Q: The target is the ribosome maturation factor RimM from Pseudomonadota, with this sequence: MAARADRKVLLGVVAAAHGVRGELRIRSLCAEPADIGSYGPLSDEKGMRTFTVRPTGTSTKGDVIARIDGIADRTAAESLRGLRLYAARSRLPPPEPGEWYEDDLIGLAAHGSDGRAWGTVLAVHDFGAGTVLELSGGGHGRSFMVPFTAQAVPAVDVEGGTITVDPPAGLLEDRTGSSRRGDGQEGED

The starting binder is a nanobody with this sequence: EVQLVESGGRLVRTGGSLRLSCAASGSTSSLRIMGWFRQAPGKEREVVALIGASDGIAWHADFVKGRFTISRDNAKNTVYLQMNSLKPEDTAVYYCAAWDEDLKRGYWGQGTQVTVSS

Predicted structure:
Amino acid sequence: MAARADRKVLLGVVAAAHGVRGELRIRSLCAEPADIGSYGPLSDEKGMRTFTVRPTGTSTKGDVIARIDGIADRTAAESLRGLRLYAARSRLPPPEPGEWYEDDLIGLAAHGSDGRAWGTVLAVHDFGAGTVLELSGGGHGRSFMVPFTAQAVPAVDVEGGTITVDPPAGLLEDRTGSSRRGDGQEGED
Amino acid sequence: EVQLVESGGRLVRTGGSLRLSCAASGSTSSLRIMGWFRQAPGKEREVVALIGASDGIAWHADFVKGRFTISRDNAKNTVYLQMNSLKPEDTAVYYCAAWDEDLKRGYWGQGTQVTVSS
């Protein structure tokens, strides 16, 4: 069956029809938004339908305006609202230094600089002005979040399957070190 | 679409307290994370605190640990930031943010000014 290089990577989501001639407004997840049209035909998640996306501009909110081959009017464009658009991982270039594809981060084993395990990366949440990783949590039993900054995440090793995290002191250690009935650091739980 | 409206920012003295609120409205069922960011004059916007929309698990930036607490009222789709022991360095515009997992989109409020005087 297809190797890891054939995984589908989400590159965008159709937000709405644009105009009356079949253009679409697409929420692009690419670092350069218009690059969503640069990687060959895109597909739905299961690869059942393919879509040739041709960027034509950007909206004032930063979404890509595009045509999709075969979509000629607003009604057809509206039928694609919410469509998630994927490319095969093998078609994507290596990321620029300091940038990563979400798919390459999900599943990495997270460890502190001291070797302490913090679980694995479950999700990546990109607010635009800041990115946050969700980790499975190790000894906490639930997921927790770490900002994706050089301070909190000093190292990412996609090929080695690991990510180094350095969560802000206190919050996570307070929870792991003082979970007894009222007997931890004074005033904690 | 999701709309976020912040309130509660004002002028306070050093050592004082404030509580910021952020009400979310619109299509909020797919929001996964909400939180607070801030931007001081001449600086980049930075994360202050985050909270999971369903599990309520919070994260706070180290520079506010022990002083600020994020919380969420799920019934009202509202997050709060309780700000204690305020310092002049906390002066900034505070922005509410939310992440919509279904659309892979972040939303921002317009911001509320917090000014801490000596």

Where do the two meet?

A: With each chain numbered sequentially, rather than by an antibody scheme, the nanobody's Ile33, Phe37, Ala97, Trp99 and Trp108 gather around Phe127 in a target loop. Its CDR2 residues Leu50 and Trp59 rest on target Met145, on a strand, and Arg32 in CDR1 forms a salt bridge with target Glu134. CDR3 also reaches a second patch, around target Leu10, Arg27, Leu29 and Arg84. All structures and binding effects discussed here are computed predictions, not measurements.

Q: What does L103Q do in CDR3?

A: Predicted affinity decreases. Leu103 only grazes target Val13 and Arg27, yet with glutamine there the nanobody cannot be placed reliably. The position may prefer a less polar side chain, though such light contacts explain little. The starting sequence remains the working design, the one each mutant is built on and compared with.

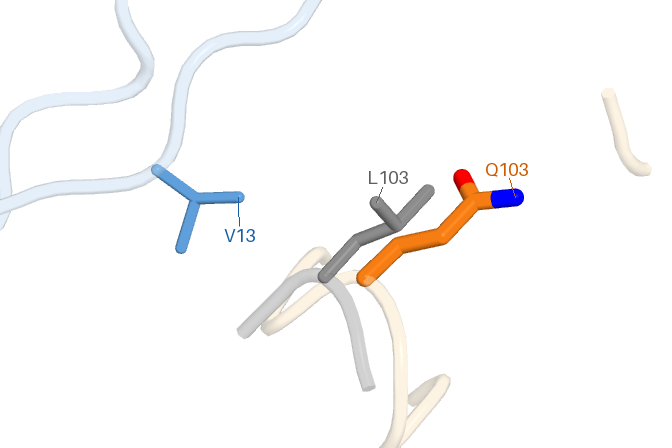
L103Q is laid onto the earlier design's pose, with the old side chain in gray, the new one in orange and target Val13 in blue. In every panel, a dashed line is a polar contact in that particular model; the discussion ignores those that don't recur across predictions.

Q: What about L50V/G106W, in CDR2 and CDR3?

A: The pair is predicted to be strongly deleterious and is dropped. Leu50 lies against target Val132 and Met145, while Gly106 brushes target Arg27 and Phe127. The mutant has no dependable binding pose. Valine could leave a gap and tryptophan could crowd the interface, but their effects cannot be separated here.

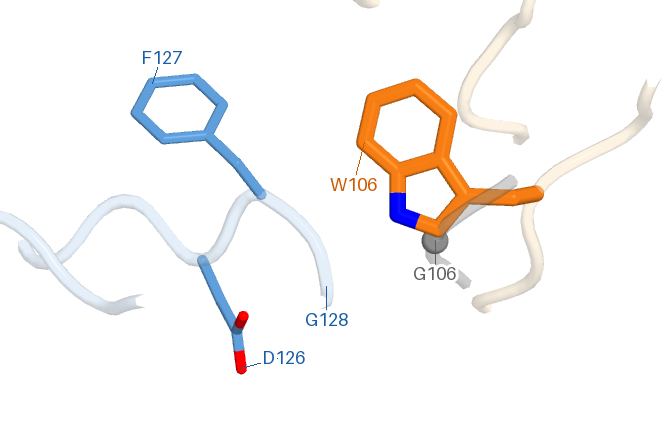
G106W is shown with target Asp126, Phe127 and Gly128.

Q: How does K104L in CDR3 fare?

A: Predicted binding is improved, and this becomes the working design. Lys104 touches target Leu10 and Leu29 and forms a salt bridge with target Glu102. In a shifted pose, leucine gives up that bridge but keeps both nonpolar contacts and adds target Val13. The backbone hydrogen bond to target Arg27 survives. This hydrophobic patch seems to suit a greasy side chain better than a charged one.

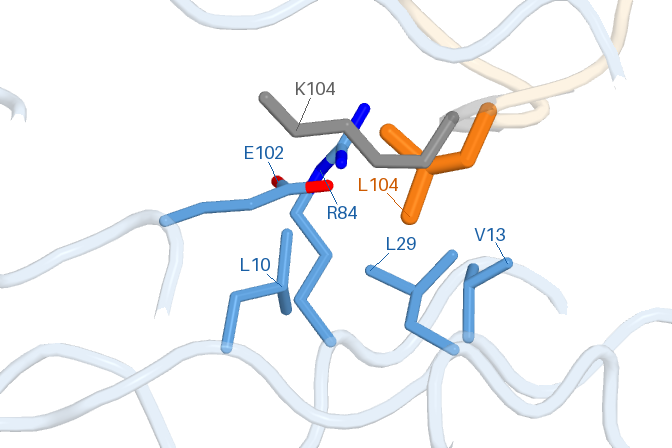
K104L is shown with target Leu10, Val13, Leu29, Arg84 and Glu102.

Q: And G106Y, in the same loop?

A: Predicted affinity decreases sharply, so glycine stays. Gly106 sits just within reach of target Asp126 and Phe127, and tyrosine leaves the complex without a reliable model. There is probably too little room for an aromatic ring.

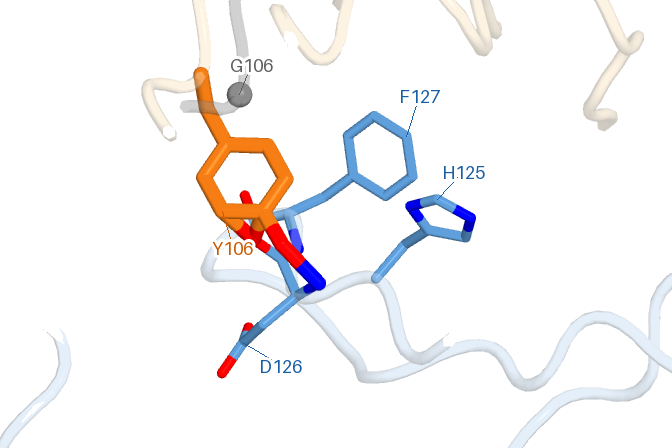
G106Y appears beside target His125, Asp126 and Phe127.

Q: What happens with G106A?

A: It is predicted to be neutral. Where glycine only skims target Asp126 and Phe127, alanine settles against Phe127, and the pose shifts. A methyl group apparently fits but brings no clear advantage, so the working design keeps Gly106.

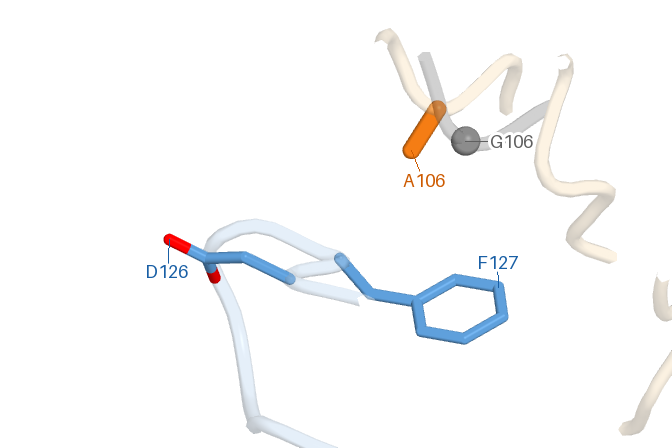
G106A appears beside target Asp126 and Phe127.

Q: What is the effect of W99Y, also in CDR3?

A: The replacement is predicted to be beneficial and is carried forward. Trp99 lies against target His125 and Phe127 and hydrogen bonds to the backbone of target Asp126. Tyrosine loses that bond but packs against all three residues.

The pose also moves. Binder Arg32 gains a hydrogen bond to target Ser143 and contact with Met145, and binder Ile33 reaches target Val132. Meanwhile, binder Phe37 leaves target Phe127, and binder Leu50 and Trp59 leave target Met145. The smaller ring may seat better, but with so much rearranged, no single contact accounts for the gain.

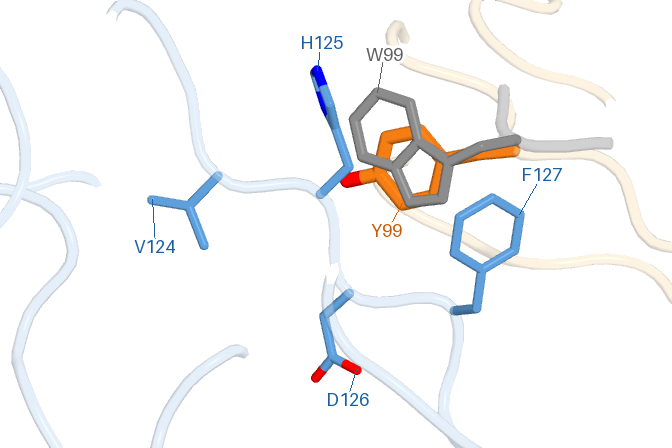
W99Y is shown with target Val124, His125, Asp126 and Phe127.

Q: How about G106M?

A: Predicted binding is greatly reduced, and the mutant is set aside. Glycine's faint contacts with target Asp126 and Phe127 give way to a complex that cannot be modelled with confidence. Flexible methionine fares as poorly as tyrosine while alanine is tolerated, which suggests a size limit.

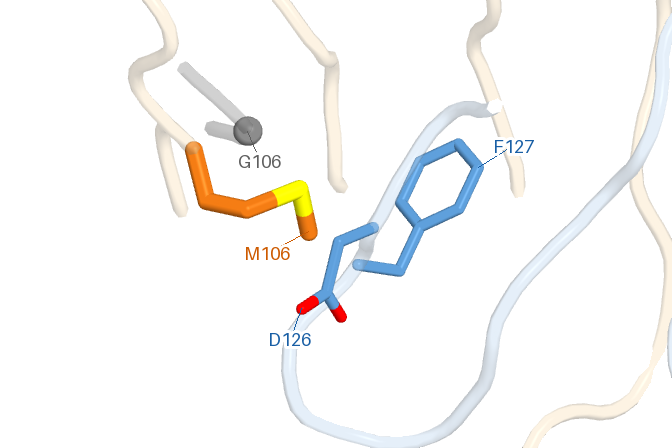
G106M is drawn with target Asp126 and Phe127.

Q: What does R32K/Y99L do, across CDR1 and CDR3?

A: Together they are predicted to be harmful, and neither is kept. Lys32 touches target His125 but lacks arginine's salt bridge to Glu134, hydrogen bond to Ser143 and packing against Met145. Leu99 retains target His125 and Phe127 but loses Asp126. As the pose shifts, binder Trp59 gains packing and a hydrogen bond with target Met145, while binder Ile33 loses target Val132. The missing salt bridge is a plausible cause, but either replacement could be responsible.

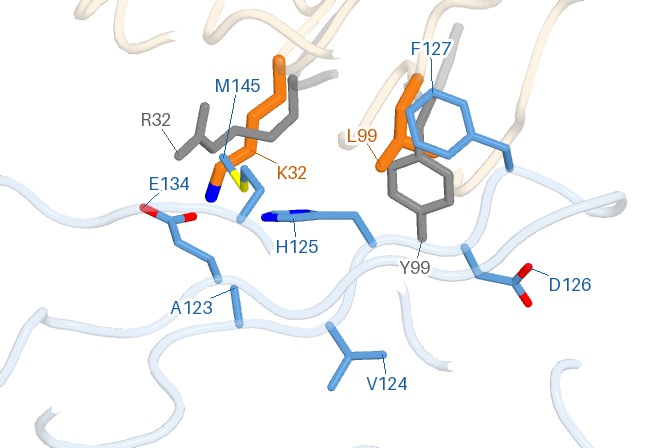
R32K/Y99L is shown with target residues including His125, Asp126, Phe127, Glu134 and Met145.

Q: And G52I, in CDR2?

A: Predicted binding is essentially unchanged. Neither glycine nor isoleucine holds a lasting contact with the target. The pose adjusts so that binder Phe37 meets target Phe127 and binder Trp59 meets target Met145 and Leu171, while binder Arg32 loses target Ser143 and Met145 and binder Ile33 loses target Val132. These exchanges may cancel out. The working design stays as it is.

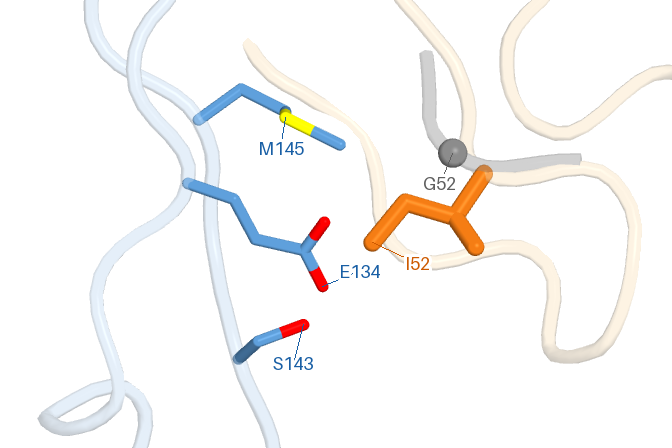
G52I is drawn with target Glu134, Ser143 and Met145.

Q: What about G52I/G56V, both in CDR2?

A: Predicted affinity increases, and both replacements enter the working design. Neither glycine engages the target steadily, whereas Val56 lies against target Arg142 and Arg175, and Ile52 just reaches target Met145. In the shifted pose, binder Phe37, Arg45 and Leu50 gain target Phe127, Ala129 and Met145, respectively. Binder Arg32 loses target Ser143 and Met145, and binder Ile33 loses target Phe127.

Since G52I alone is predicted to be neutral, Val56 probably makes the difference, perhaps by packing along the arginines' hydrocarbon stems. Whether it needs Ile52 is unknown.

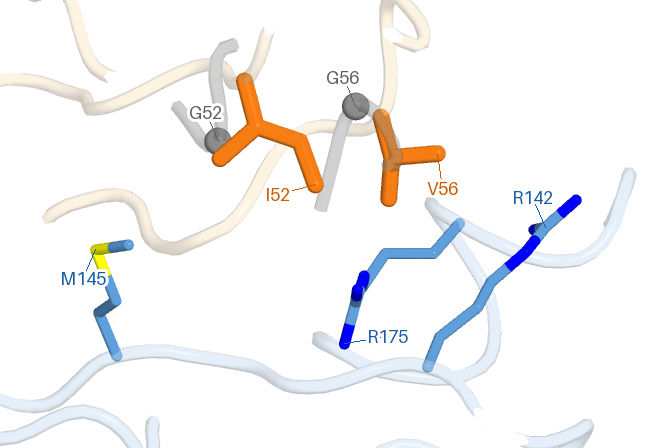
G52I/G56V is shown with target Arg142, Met145 and Arg175.

Q: How does R32W in CDR1 turn out?

A: It is predicted to be very harmful, so Arg32 stays. The salt bridge to target Glu134 disappears, and tryptophan makes only glancing contact with target His125, Glu134 and Met145. Binder Ile33 regains target Phe127, but binder Val56 loses target Arg175. A bulky neutral ring appears to be a poor substitute for a positive charge facing a carboxylate.

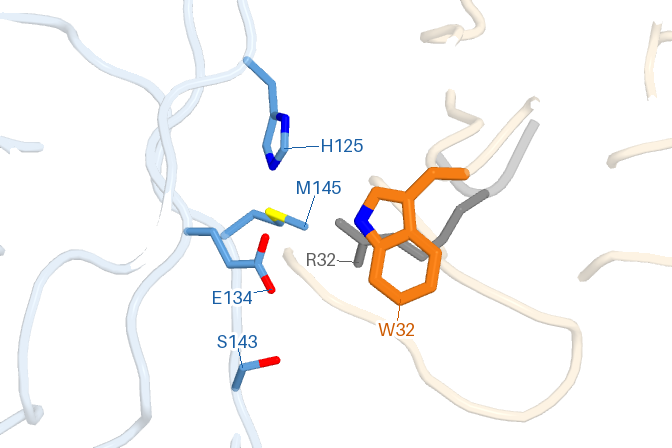
R32W appears with target His125, Glu134, Ser143 and Met145.

Q: What follows from A58L in CDR2?

A: Predicted binding is reduced, and alanine is retained. Ala58 both touches target Met145 and shares a backbone-to-backbone hydrogen bond with it. Leucine keeps the packing but loses the bond, and binder Val56 parts from target Arg175. The larger side chain may hold the two backbones too far apart.

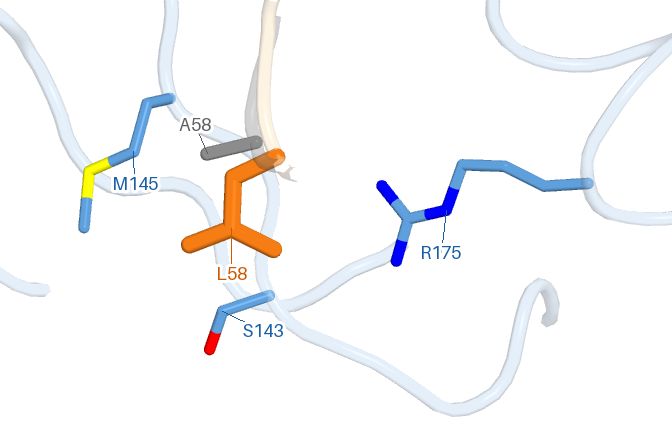
A58L is drawn with target Ser143, Met145 and Arg175.

Q: And L104Y, in CDR3?

A: This one is predicted to be harmless, with no clear gain. Tyrosine preserves leucine's contacts with target Leu10, Val13 and Leu29 and the backbone bond to Arg27, and it adds packing and a hydrogen bond with target Arg84. Binder Leu103 gains a backbone hydrogen bond to target Arg27, while binder Glu101 loses its own to target Arg84. Covering the nonpolar patch seems to be what counts, and both side chains do it. Leu104 stays.

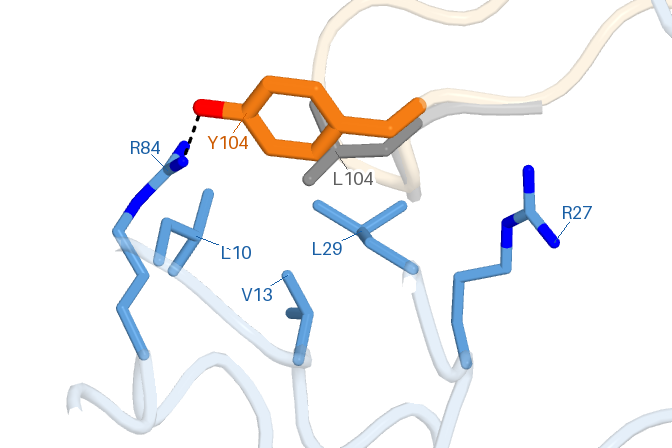
L104Y is shown with target Leu10, Val13, Arg27, Leu29 and Arg84.

Q: What does V56E do in CDR2?

A: Predicted affinity stays about the same, and valine is kept. Glutamate still lies against target Arg142, and it trades valine's packing against target Arg175 for a salt bridge. The cost of stripping water from the charges may offset their attraction, leaving the two kinds of contact comparable.

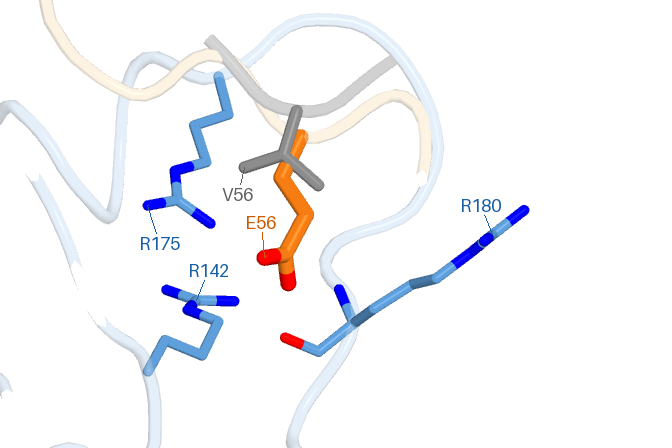
V56E appears with target Arg142, Arg175 and Arg180.

Q: How about D102G in CDR3?

A: The replacement is predicted to be neutral and is not adopted. Binder Asp102 hydrogen bonds to target Arg84 through its backbone, and glycine does the same. The acidic side chain therefore seems to contribute little.

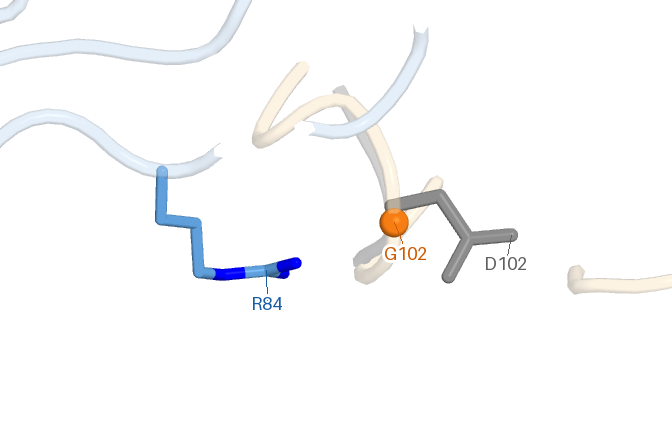
D102G is drawn with target Arg84.

Q: What happens with Y99F, in the same loop?

A: Predicted affinity decreases steeply, so Tyr99 remains. Tyrosine lies against target His125, Asp126 and Phe127, whereas the phenylalanine mutant has no trustworthy pose. Only a hydroxyl is removed, yet that group has no modelled hydrogen bond to the target, and designs with tryptophan or leucine here do find a pose. The contacts do not explain this loss.

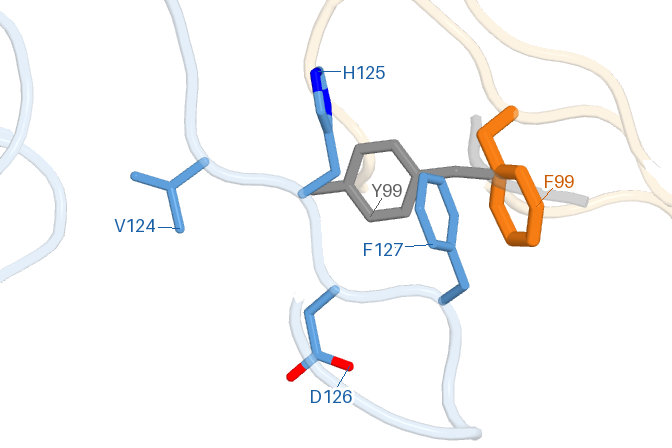
Y99F is shown with target Val124, His125, Asp126 and Phe127.

Q: And L103Y?

A: Predicted binding is about unchanged, and the working design keeps leucine. Leu103 now rests on target Ala15, and tyrosine touches both Ala15 and Val13. Set beside the glutamine mutant, made in an earlier design, this suggests that the position accepts different shapes if they offer enough nonpolar surface.

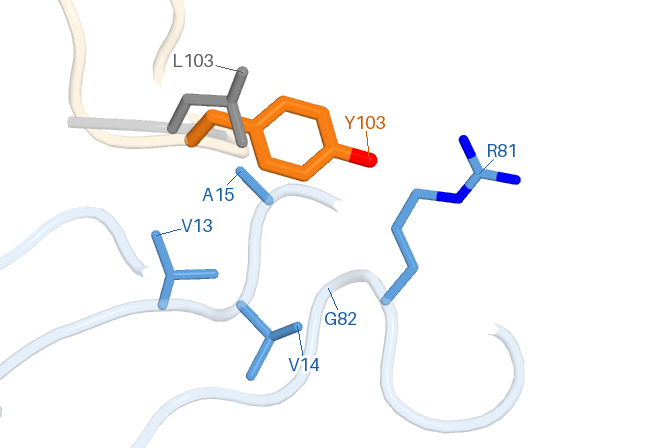
L103Y appears with target Val13, Val14, Ala15, Arg81 and Gly82.

Q: What is the effect of I57Y in CDR2?

A: It is predicted to be highly deleterious and is rejected. Ile57 hydrogen bonds through its backbone to target Arg175, while tyrosine loses that bond and leans on target Arg142. Binder Ile52 packs more closely against target Met145, but binder Val56 loses target Arg175, and binder Ala58 loses both its backbone bond and its packing with Met145. The ring probably displaces this whole stretch of CDR2.

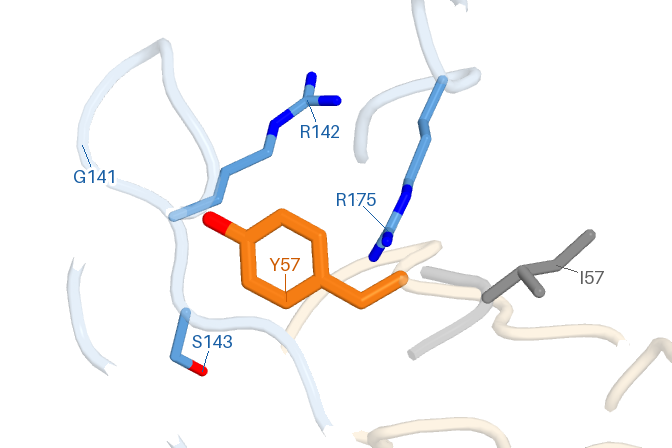
I57Y is drawn with target Gly141, Arg142, Ser143 and Arg175.

Q: Which design ranks best overall?

A: The one carrying G52I/G56V/W99Y/K104L. Its predicted binding is greatly improved over the start, and its interface is modelled with confidence. Its sequence is: EVQLVESGGRLVRTGGSLRLSCAASGSTSSLRIMGWFRQAPGKEREVVALIIASDVIAWHADFVKGRFTISRDNAKNTVYLQMNSLKPEDTAVYYCAAYDEDLLRGYWGQGTQVTVSS

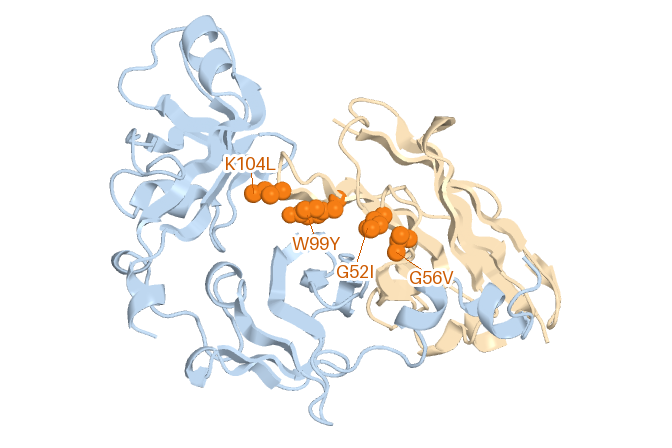
The whole final complex is shown with the target in pale blue, the binder in pale orange and the side chains that differ from the start as orange spheres.

Q: So what does this target want from a binder?

A: The predictions favor a largely aromatic enclosure for target Phe127, built from binder Phe37, Ala97, Tyr99 and Trp108, with tyrosine the preferred residue among those tried at 99. Nearby, they favor binder Arg32 paired with target Glu134. In CDR3, leucine or tyrosine suits position 104, over target Leu10, Val13 and Leu29, and either also suits position 103, beside target Ala15. Binder position 102 acts through its backbone and tolerates glycine.

In CDR2, the predictions favor Leu50 and Trp59 against target Met145, and valine or glutamate at 56, modelled alongside Ile52, to reach target Arg142 and Arg175. Binder Ile57 and Ala58 preserve the backbone hydrogen bonds to target Arg175 and Met145.

For predicted affinity, the things to avoid in the binder are bulk at 106, where only glycine and alanine are seen to fit, larger side chains at 57 and 58, tryptophan at 32, phenylalanine at 99, glutamine at 103 and lysine at 104.